User: The target is a gluconate 2-dehydrogenase subunit 3 family protein from unclassified Gammaproteobacteria, possibly just one domain of it.

Target sequence: MVMANVITSDNFLNDEQTKSLTPLLNCIVPPDADSGMPGAGELDFIGYVNEFAPEAAAGIRSELDELNTAATEEAGSSFGELSGADQATVLEILRHRNVRFGRAIVVQAMACYYQDDQVVALLGEQSPPFPEGNTVHPGDLTLLDPVKAAGRRYREA

Starting minibinder: SNSDSILRVRVGGKEFFLDSEEAKEFVKDPKKFVKFLKSNGIDERRDLIKALIIVQFYVLFNN

The predicted pose of the binder on its target:
């Protein structure tokens, strides 16, 4: 007899989180019919996290909860229930409120996306030959902080 | 005014700067960005992936 709990790790999100994940991923990387590039929501993000970054699951749940809290506060429904325009508005408000938002989801979404065989082929790259060399951790994003130009410029005019 | 934002990217021991319009262009055309990175001596796959993530995150949250 198989114990029911042995296979429960396949989806680490609840239903509300799952409903909001796909539209959030497509906000991060939208599908582009002109180039044939898929949206990030078309890829198996949950499977990627389970296989390659299971330690990120808790942070991803927390960020989806924060997203849904912001969506409810600003637009009256969870993020997955909002129109695309309202989703964009909620994301912009959340960015102003929490500059650290998205470090867990975006890092893993981009790692998943740019290691996908379809995406790699479209970029004209060979598939990576290694599983561990492409791991990106949230701490690596400290290099993402923008440099504000003092006054008008940093570009040596 | 002082409204210009410039993204500093540090990957693979290299440093370069992108304004908001350059960052948006590279997000819309990641193949072009990969060629740009390689022409600047950034061709390790982990560094390419990091640069793609950096620019995408910036455009998503600073646009």
């Amino acid at each position: 007899m198989v114990m029911a709990n042995v296979i429960t790790s396949d989806n680490f999100l609840n239903d509300e989180q799952t409903k909001s994940l796909t539209p959030l991923l497509n906000c991060i990387v939208p599908p582009d019919a002109d180039s044939g590039m898929p949206g990030a929501g078309e890829l198996d993000f949950i499977g990627y996290v389970n296989e390659f970054a299971p330690e990120a699951a808790a942070g991803i749940r927390s960020e989806l909860d924060e997203l849904n809290t912001a969506a409810t506060e600003e637009a009256g429904s969870s993020f997955g229930e909002l129109s695309g325009a309202d989703q964009a508005t909620v994301l912009e408000i959340l960015r102003h409120r929490n500059v650290r938002f998205g470090r867990a989801i975006v890092v893993q979404a981009m790692a998943c996306y740019y290691q996908d065989d379809q995406v790699v082929a479209l970029l004209g790259e060979q598939s990576p030959p290694f599983p561990e060399g492409n791991t990106v951790h949230p701490g690596d994003l400290t290099l993402l902080d923008p440099v504000k130009a003092a006054g008008r410029r940093y570009r040596e005019a | 005014s002082n409204s210009d934002s410039i993204l500093r990217v540090r990957v693979g021991g290299k440093e370069f700067f992108l304004d908001s319009e350059e960052a948006k262009e590279f997000v819309k055309d990641p193949k072009k960005f990969v060629k740009f990175l390689k022409s600047n001596g950034i061709d390790e796959r982990r560094d390419l992936i990091k640069a793609l993530i950096i620019v995408q995150f910036y455009v998503l949250f600073n646009n």

Expert: Every structure here, and every gain, loss or tie, is computed rather than measured.

User: Does R45Q/F57Y in the binder reduce its predicted affinity?

Expert: No, predicted affinity seems steady. In the binder's third helix, Q45 keeps arginine's contact with target P128, while Y57 trades target G102 for R103 and L141 and stays against V106. The binder shifts, and its strand residues I6 and F17 leave target Y154. Gains and losses may cancel, and the starting sequence remains the working design.

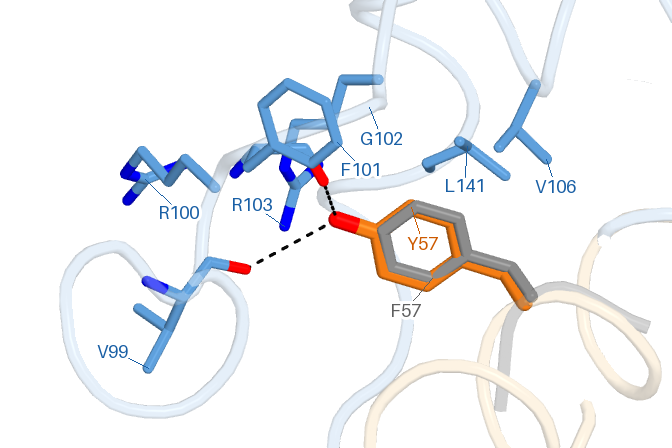
F57Y near target G102, R103, V106 and L141, with the old side chain gray, the new one orange and target residues blue. Only one of the repeated predictions is pictured each time, with dashes for its possible hydrogen bonds; only those that persist from model to model count as bonds in the text.

User: Does I49N/F61V leave the modelled affinity intact?

Expert: No, it drops, and the variant cannot be placed reliably. In the third helix, I49 lay against target Q115 and N134, and F61 against target R95 and F101. Polar asparagine and small valine probably both offer less nonpolar surface.

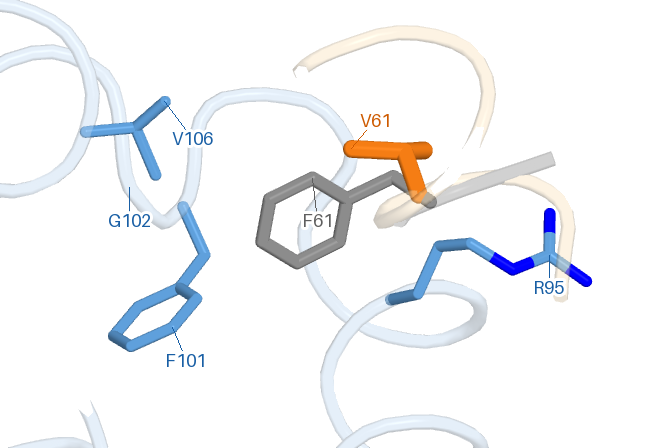
F61V, overlaid on the earlier design's pose, with target R95, F101 and V106.

User: Does P30Y/V34Y improve predicted recognition of the target?

Expert: No, it worsens, leaving the binding mode uncertain. In the second helix, P30 rested on target L123 and V34 only grazed target E125. Two large rings may not fit there.

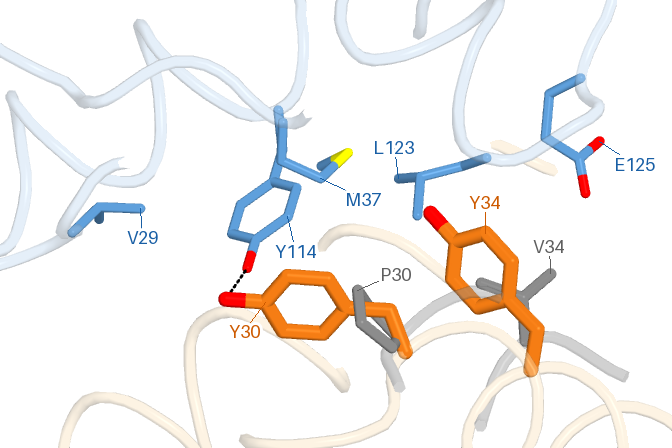
P30Y/V34Y near target L123 and E125.

User: Does K50R/L60A lower the computed affinity?

Expert: Yes, it seems to fall, and no dependable complex emerges. K50 touched target V136, and L60, late in the third helix, touched target I28. Arginine keeps the charge whereas alanine removes most of a hydrophobic side chain, so L60A is the likelier cause.

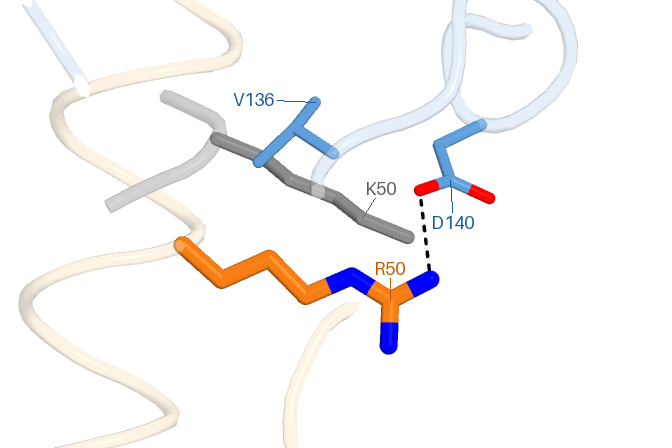
K50R beside target V136 and D140.

User: Does predicted affinity survive L52R/L60V?

Expert: No, it drops, again without a reliable placement. L52, in the middle of the third helix, lay against target Y114. Arginine brings charge to that nonpolar contact, and valine may be too short to reach target I28 as L60 did.

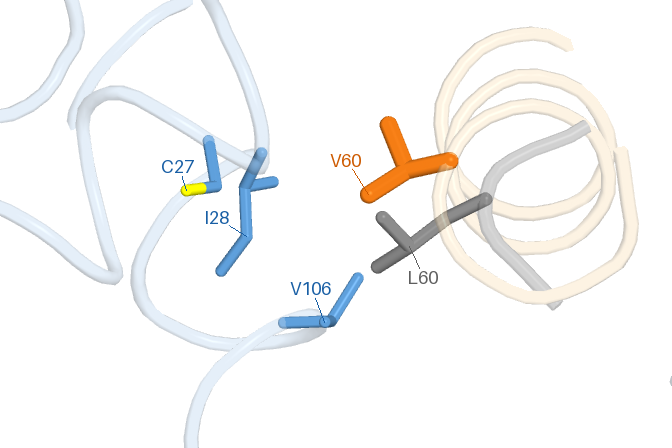
L60V near target C27, I28 and V106.

User: Does D19S/R46S confer better recognition in the model?

Expert: No, predicted recognition is about the same, though the binder moves. Position 19, on the second strand, has no lasting target contact either way. S46 loses only arginine's faint touch on target G133 and N134, so there seems little to give up.

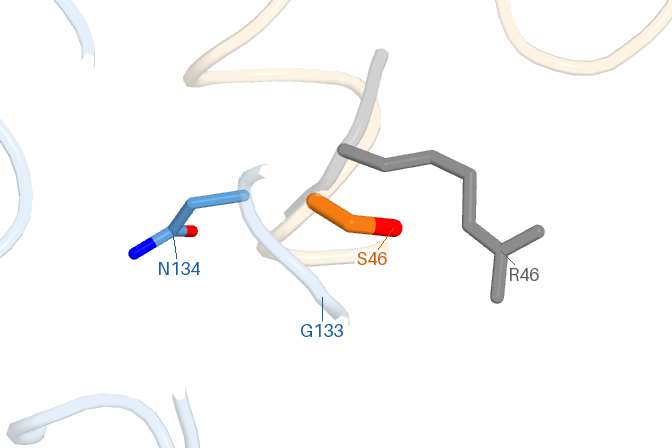
R46S near target G133 and N134.

User: Does F57H/L60F reduce the expected affinity?

Expert: No, it seems steady. H57 keeps target V106 and exchanges G102 for M110. F60 keeps target I28, adds R95 and V106, and hydrogen-bonds to R95 through its own backbone. However, the binder repositions and its I6 and F17 lose target Y154, perhaps offsetting those gains. The working design is still the starting sequence.

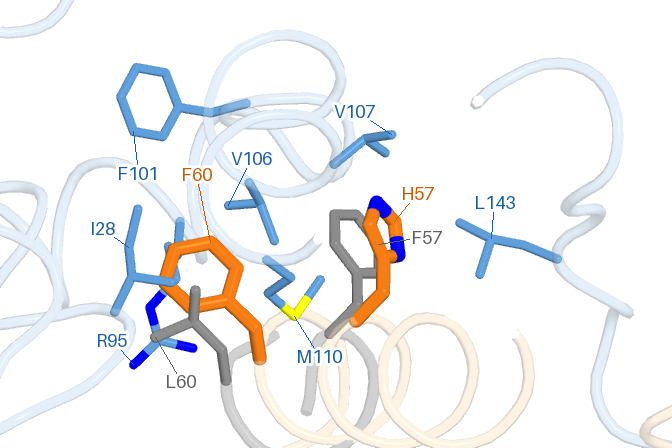
F57H/L60F among target I28, R95, V106 and M110.

User: Does S5A/Q56H leave predicted affinity intact?

Expert: No, it actually rises by a large margin, and this becomes the working design. In the third helix, H56 retains glutamine's hydrogen bond to the backbone of target I28 and its contact with M110. It also nestles against target V29 and Y114 and hydrogen-bonds to Y114. Elsewhere, binder I53 loses target V136, and loop position 5 loses a slight touch on target V147.

Histidine's compact ring can both donate and accept hydrogen bonds, so it plausibly explains the gain, although neither substitution is tested alone.

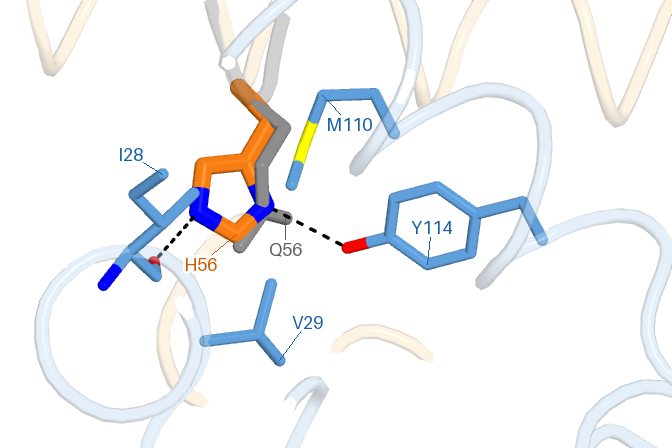
Q56H with target I28, V29, M110 and Y114.

User: Does L48M/F61Y improve modelled recognition?

Expert: No, it worsens. L48, in the third helix, sat against target E125, which methionine only brushes. In the new working design, F61 spans target R95, F101, G102, R103 and V106. Y61 hydrogen-bonds to the backbone of target F101 but otherwise keeps only V106. That bond may not repay the packing lost at both positions.

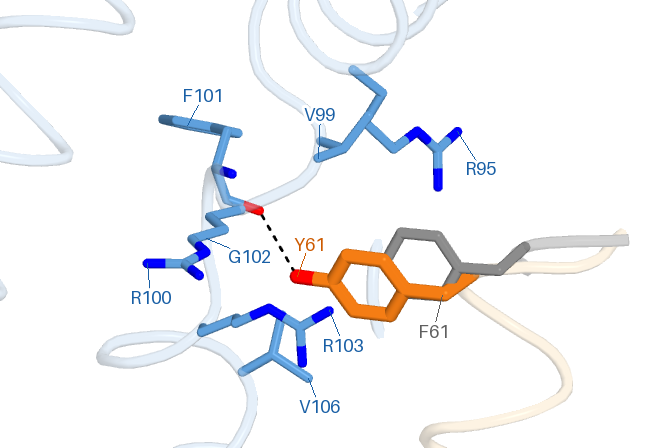
F61Y near target R95, F101, R103 and V106.

User: Does H56W/F57Y reduce predicted affinity?

Expert: Yes, it seems to fall sharply, with no trustworthy placement. H56 hydrogen-bonded to target I28 and Y114, and F57 lay across target R103, V106 and V107. Since F57Y was tolerated in an earlier variant, tryptophan is the stronger suspect, being probably too bulky to reproduce histidine's bonds.

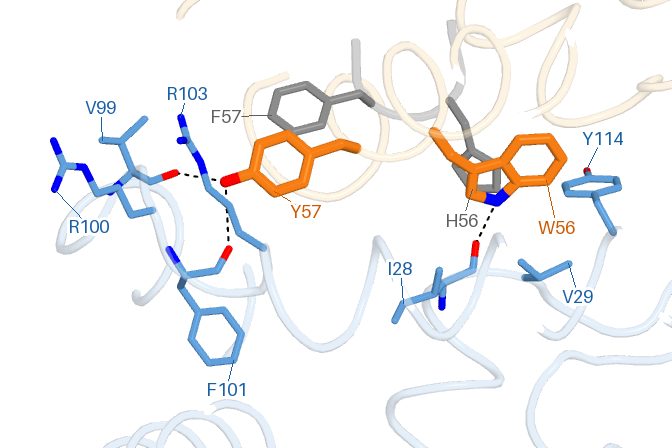
H56W/F57Y near target I28, V29, R103 and Y114.

User: Is computed affinity preserved with I6N/F61D?

Expert: No, it drops. Position 6, on the first strand, goes from no lasting contact to grazing target R155. D61 forms a salt bridge with target R95 but gives up phenylalanine's broad packing, and as the binder shifts, its L60 leaves target V106. One charge pair seems a poor substitute for the ring.

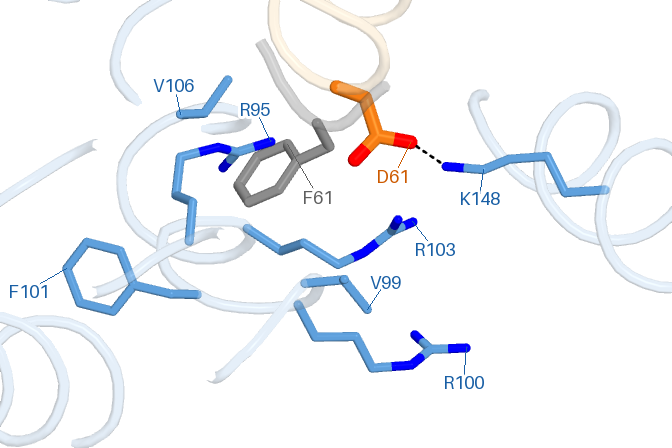
F61D with target R95, F101, R103 and V106.

User: Does R45Q/F61N improve predicted recognition?

Expert: No, it worsens. R45 leaned on target V120 and P128, whereas glutamine only skims them and their neighbors. N61 hydrogen-bonds to target R95 in place of the ring's packing, and binder R8 gains contact with target L144. Again, a small polar residue at 61 appears insufficient, though R45Q may contribute.

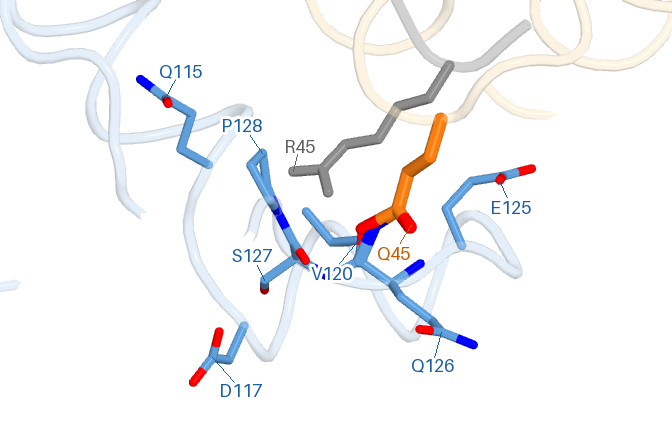
R45Q near target V120, Q126, S127 and P128.

User: Does I53L/H56Y lower the modelled affinity?

Expert: Yes, it seems to fall steeply, and the complex becomes uncertain. I53, in the third helix, fitted against target M110, A111 and L141, and leucine branches differently. Tyrosine's hydroxyl reaches much farther than histidine's nitrogens, so it probably cannot keep the bonds to target I28 and Y114.

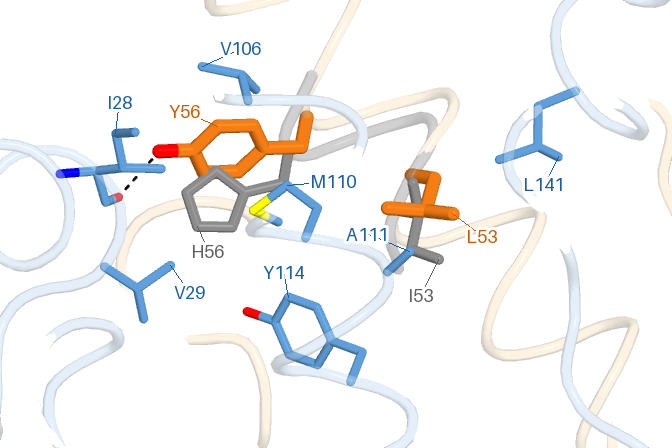
I53L/H56Y among target I28, M110, A111, Y114 and L141.

User: Does I49L/F57Y leave the expected affinity intact?

Expert: No, it drops. L49 keeps target Y114 and Q115 but loses V136. Y57 stays against target R103 and V106 and gains a hydrogen bond to R103, but loses V107. Binder H56 also loses packing with target Y114, as does binder F61 with target R103. These modest changes seem to loosen the helix's fit.

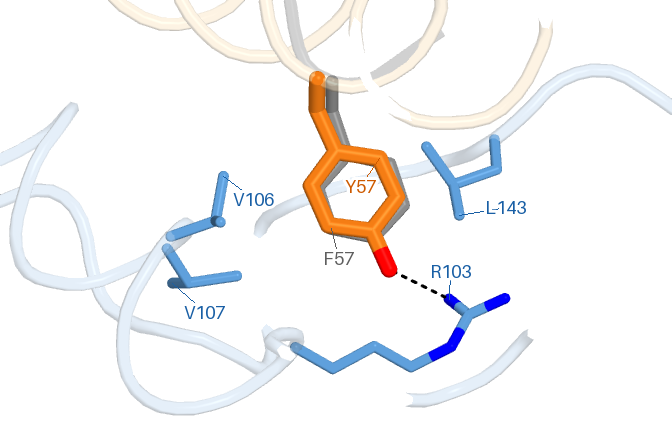
F57Y beside target R103, V106 and V107.

User: Does R46S/F61Y confer better predicted recognition?

Expert: No, it is essentially unaffected, so the working design stands. S46 loses a marginal contact with target N134, and binder I53 loses target A111. Y61 again bonds to the backbone of target F101, this time keeping R103 as well as V106. Tyrosine can therefore be tolerated here, which hints that L48M contributed to the earlier loss.

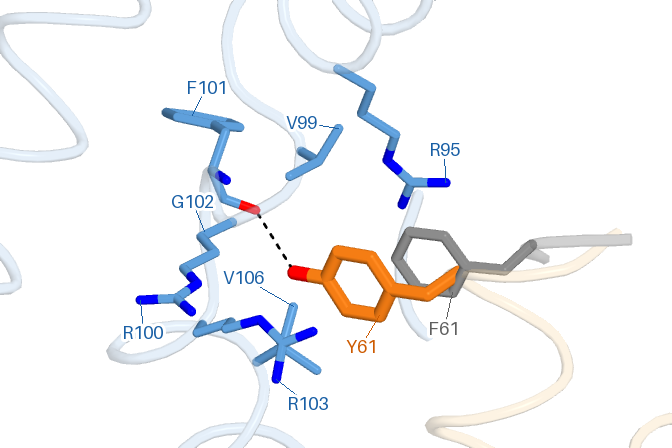
F61Y with target F101, R103 and V106.

User: Does P30W/L48D reduce computed affinity?

Expert: Yes, it seems to fall a long way, with no reliable binding mode. Tryptophan may crowd target L123, where P30 rested. Aspartate replaces leucine's contact with target E125 by a like charge, which would be expected to repel. Either could be responsible.

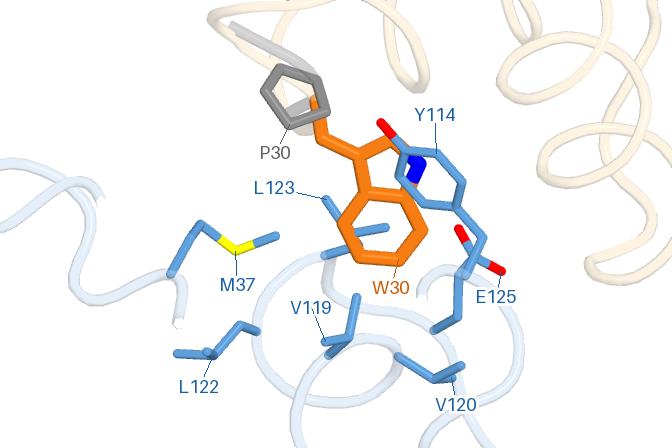
P30W, overlaid on the earlier design's pose, near target L122, L123 and E125.

User: Does predicted affinity stay intact with R8E/Y58W?

Expert: No, it actually increases, and this becomes the working design. R8, on the first strand, only brushed target L144, and Y58, in the third helix, only brushed target L143. Neither replacement holds a lasting target contact. The binder settles differently, but the contacts don't explain the gain.

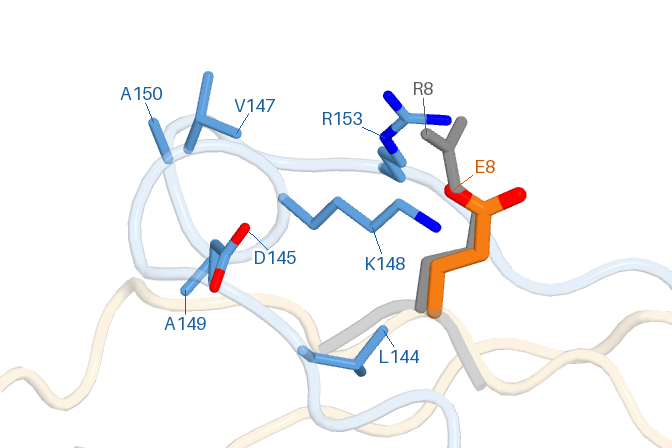
R8E near target L144, V147 and K148.

User: Does E44K/K50L improve modelled recognition?

Expert: No, it stays about level, and the variant is not kept. Loop position 44 stays clear of the target with either charge. L50 touches target V136 as lysine did, suggesting that this contact relies on the carbon chain rather than the charge.

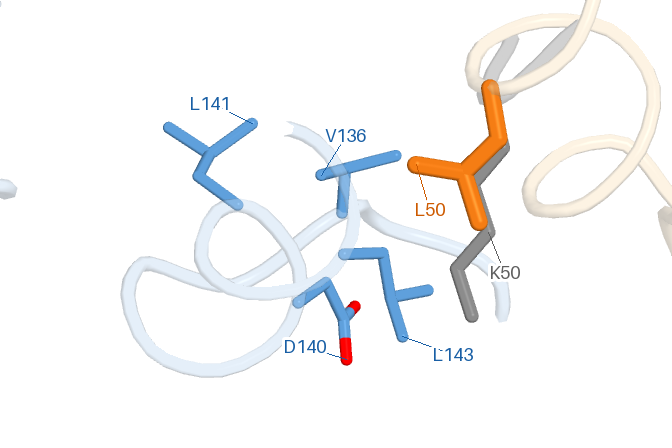
K50L near target V136 and D140.

User: Does H56F/L60A reduce predicted affinity?

Expert: Yes, it seems to fall heavily, and the binder cannot be placed with confidence. Phenylalanine cannot make histidine's side-chain hydrogen bonds at the site formed by target I28 and Y114, and alanine probably falls short of target V106, which L60 touched.

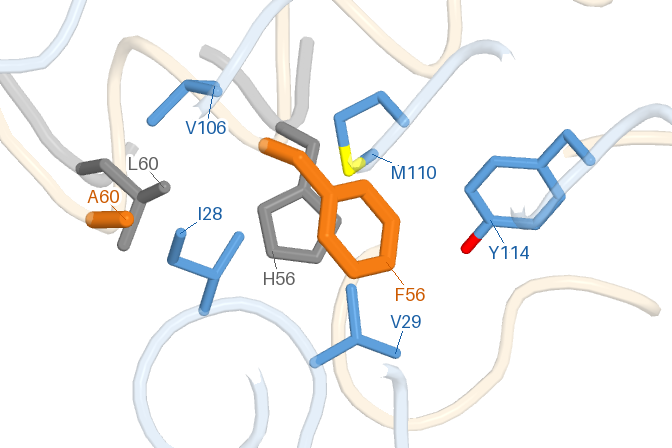
H56F/L60A among target I28, V106, M110 and Y114.

User: Which design comes out best?

Expert: The one carrying S5A/R8E/Q56H/Y58W. It is predicted to bind far better than the start, with a confidently modelled interface.

Final sequence: SNSDAILEVRVGGKEFFLDSEEAKEFVKDPKKFVKFLKSNGIDERRDLIKALIIVHFWVLFNN

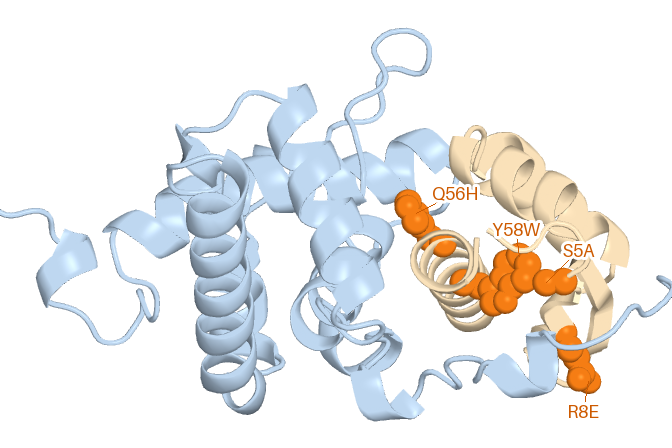
The final complex, with the target pale blue, the binder pale orange and side chains that differ from the start as orange spheres.

User: What does this target want from a binder?

Expert: The predictions favor a largely hydrophobic helix face with histidine at 56, hydrogen-bonded to the target's I28 backbone and Y114. Binder I49, L52 and I53 surround target Y114, with I53 also reaching M110, A111 and L141. Binder F57, L60 and F61 cover target V106, and both rings also meet R103. Position 60 seems to need at least leucine's bulk, and 61 an aromatic ring.

Around the edges, the favored design keeps compact P30 against target L123 and L48 against target E125. Binder K38 and R46 form salt bridges with target E125 and D140, though R46 was dispensable in earlier designs. Positions 19, 44 and 50 appear more permissive.

The predictions disfavor larger aromatics at 56, bulky rings at 30, shortening 60, small or charged residues at 61, and an acid at 48. Since substitutions come in pairs, these preferences are inferences, firmest where several variants agree.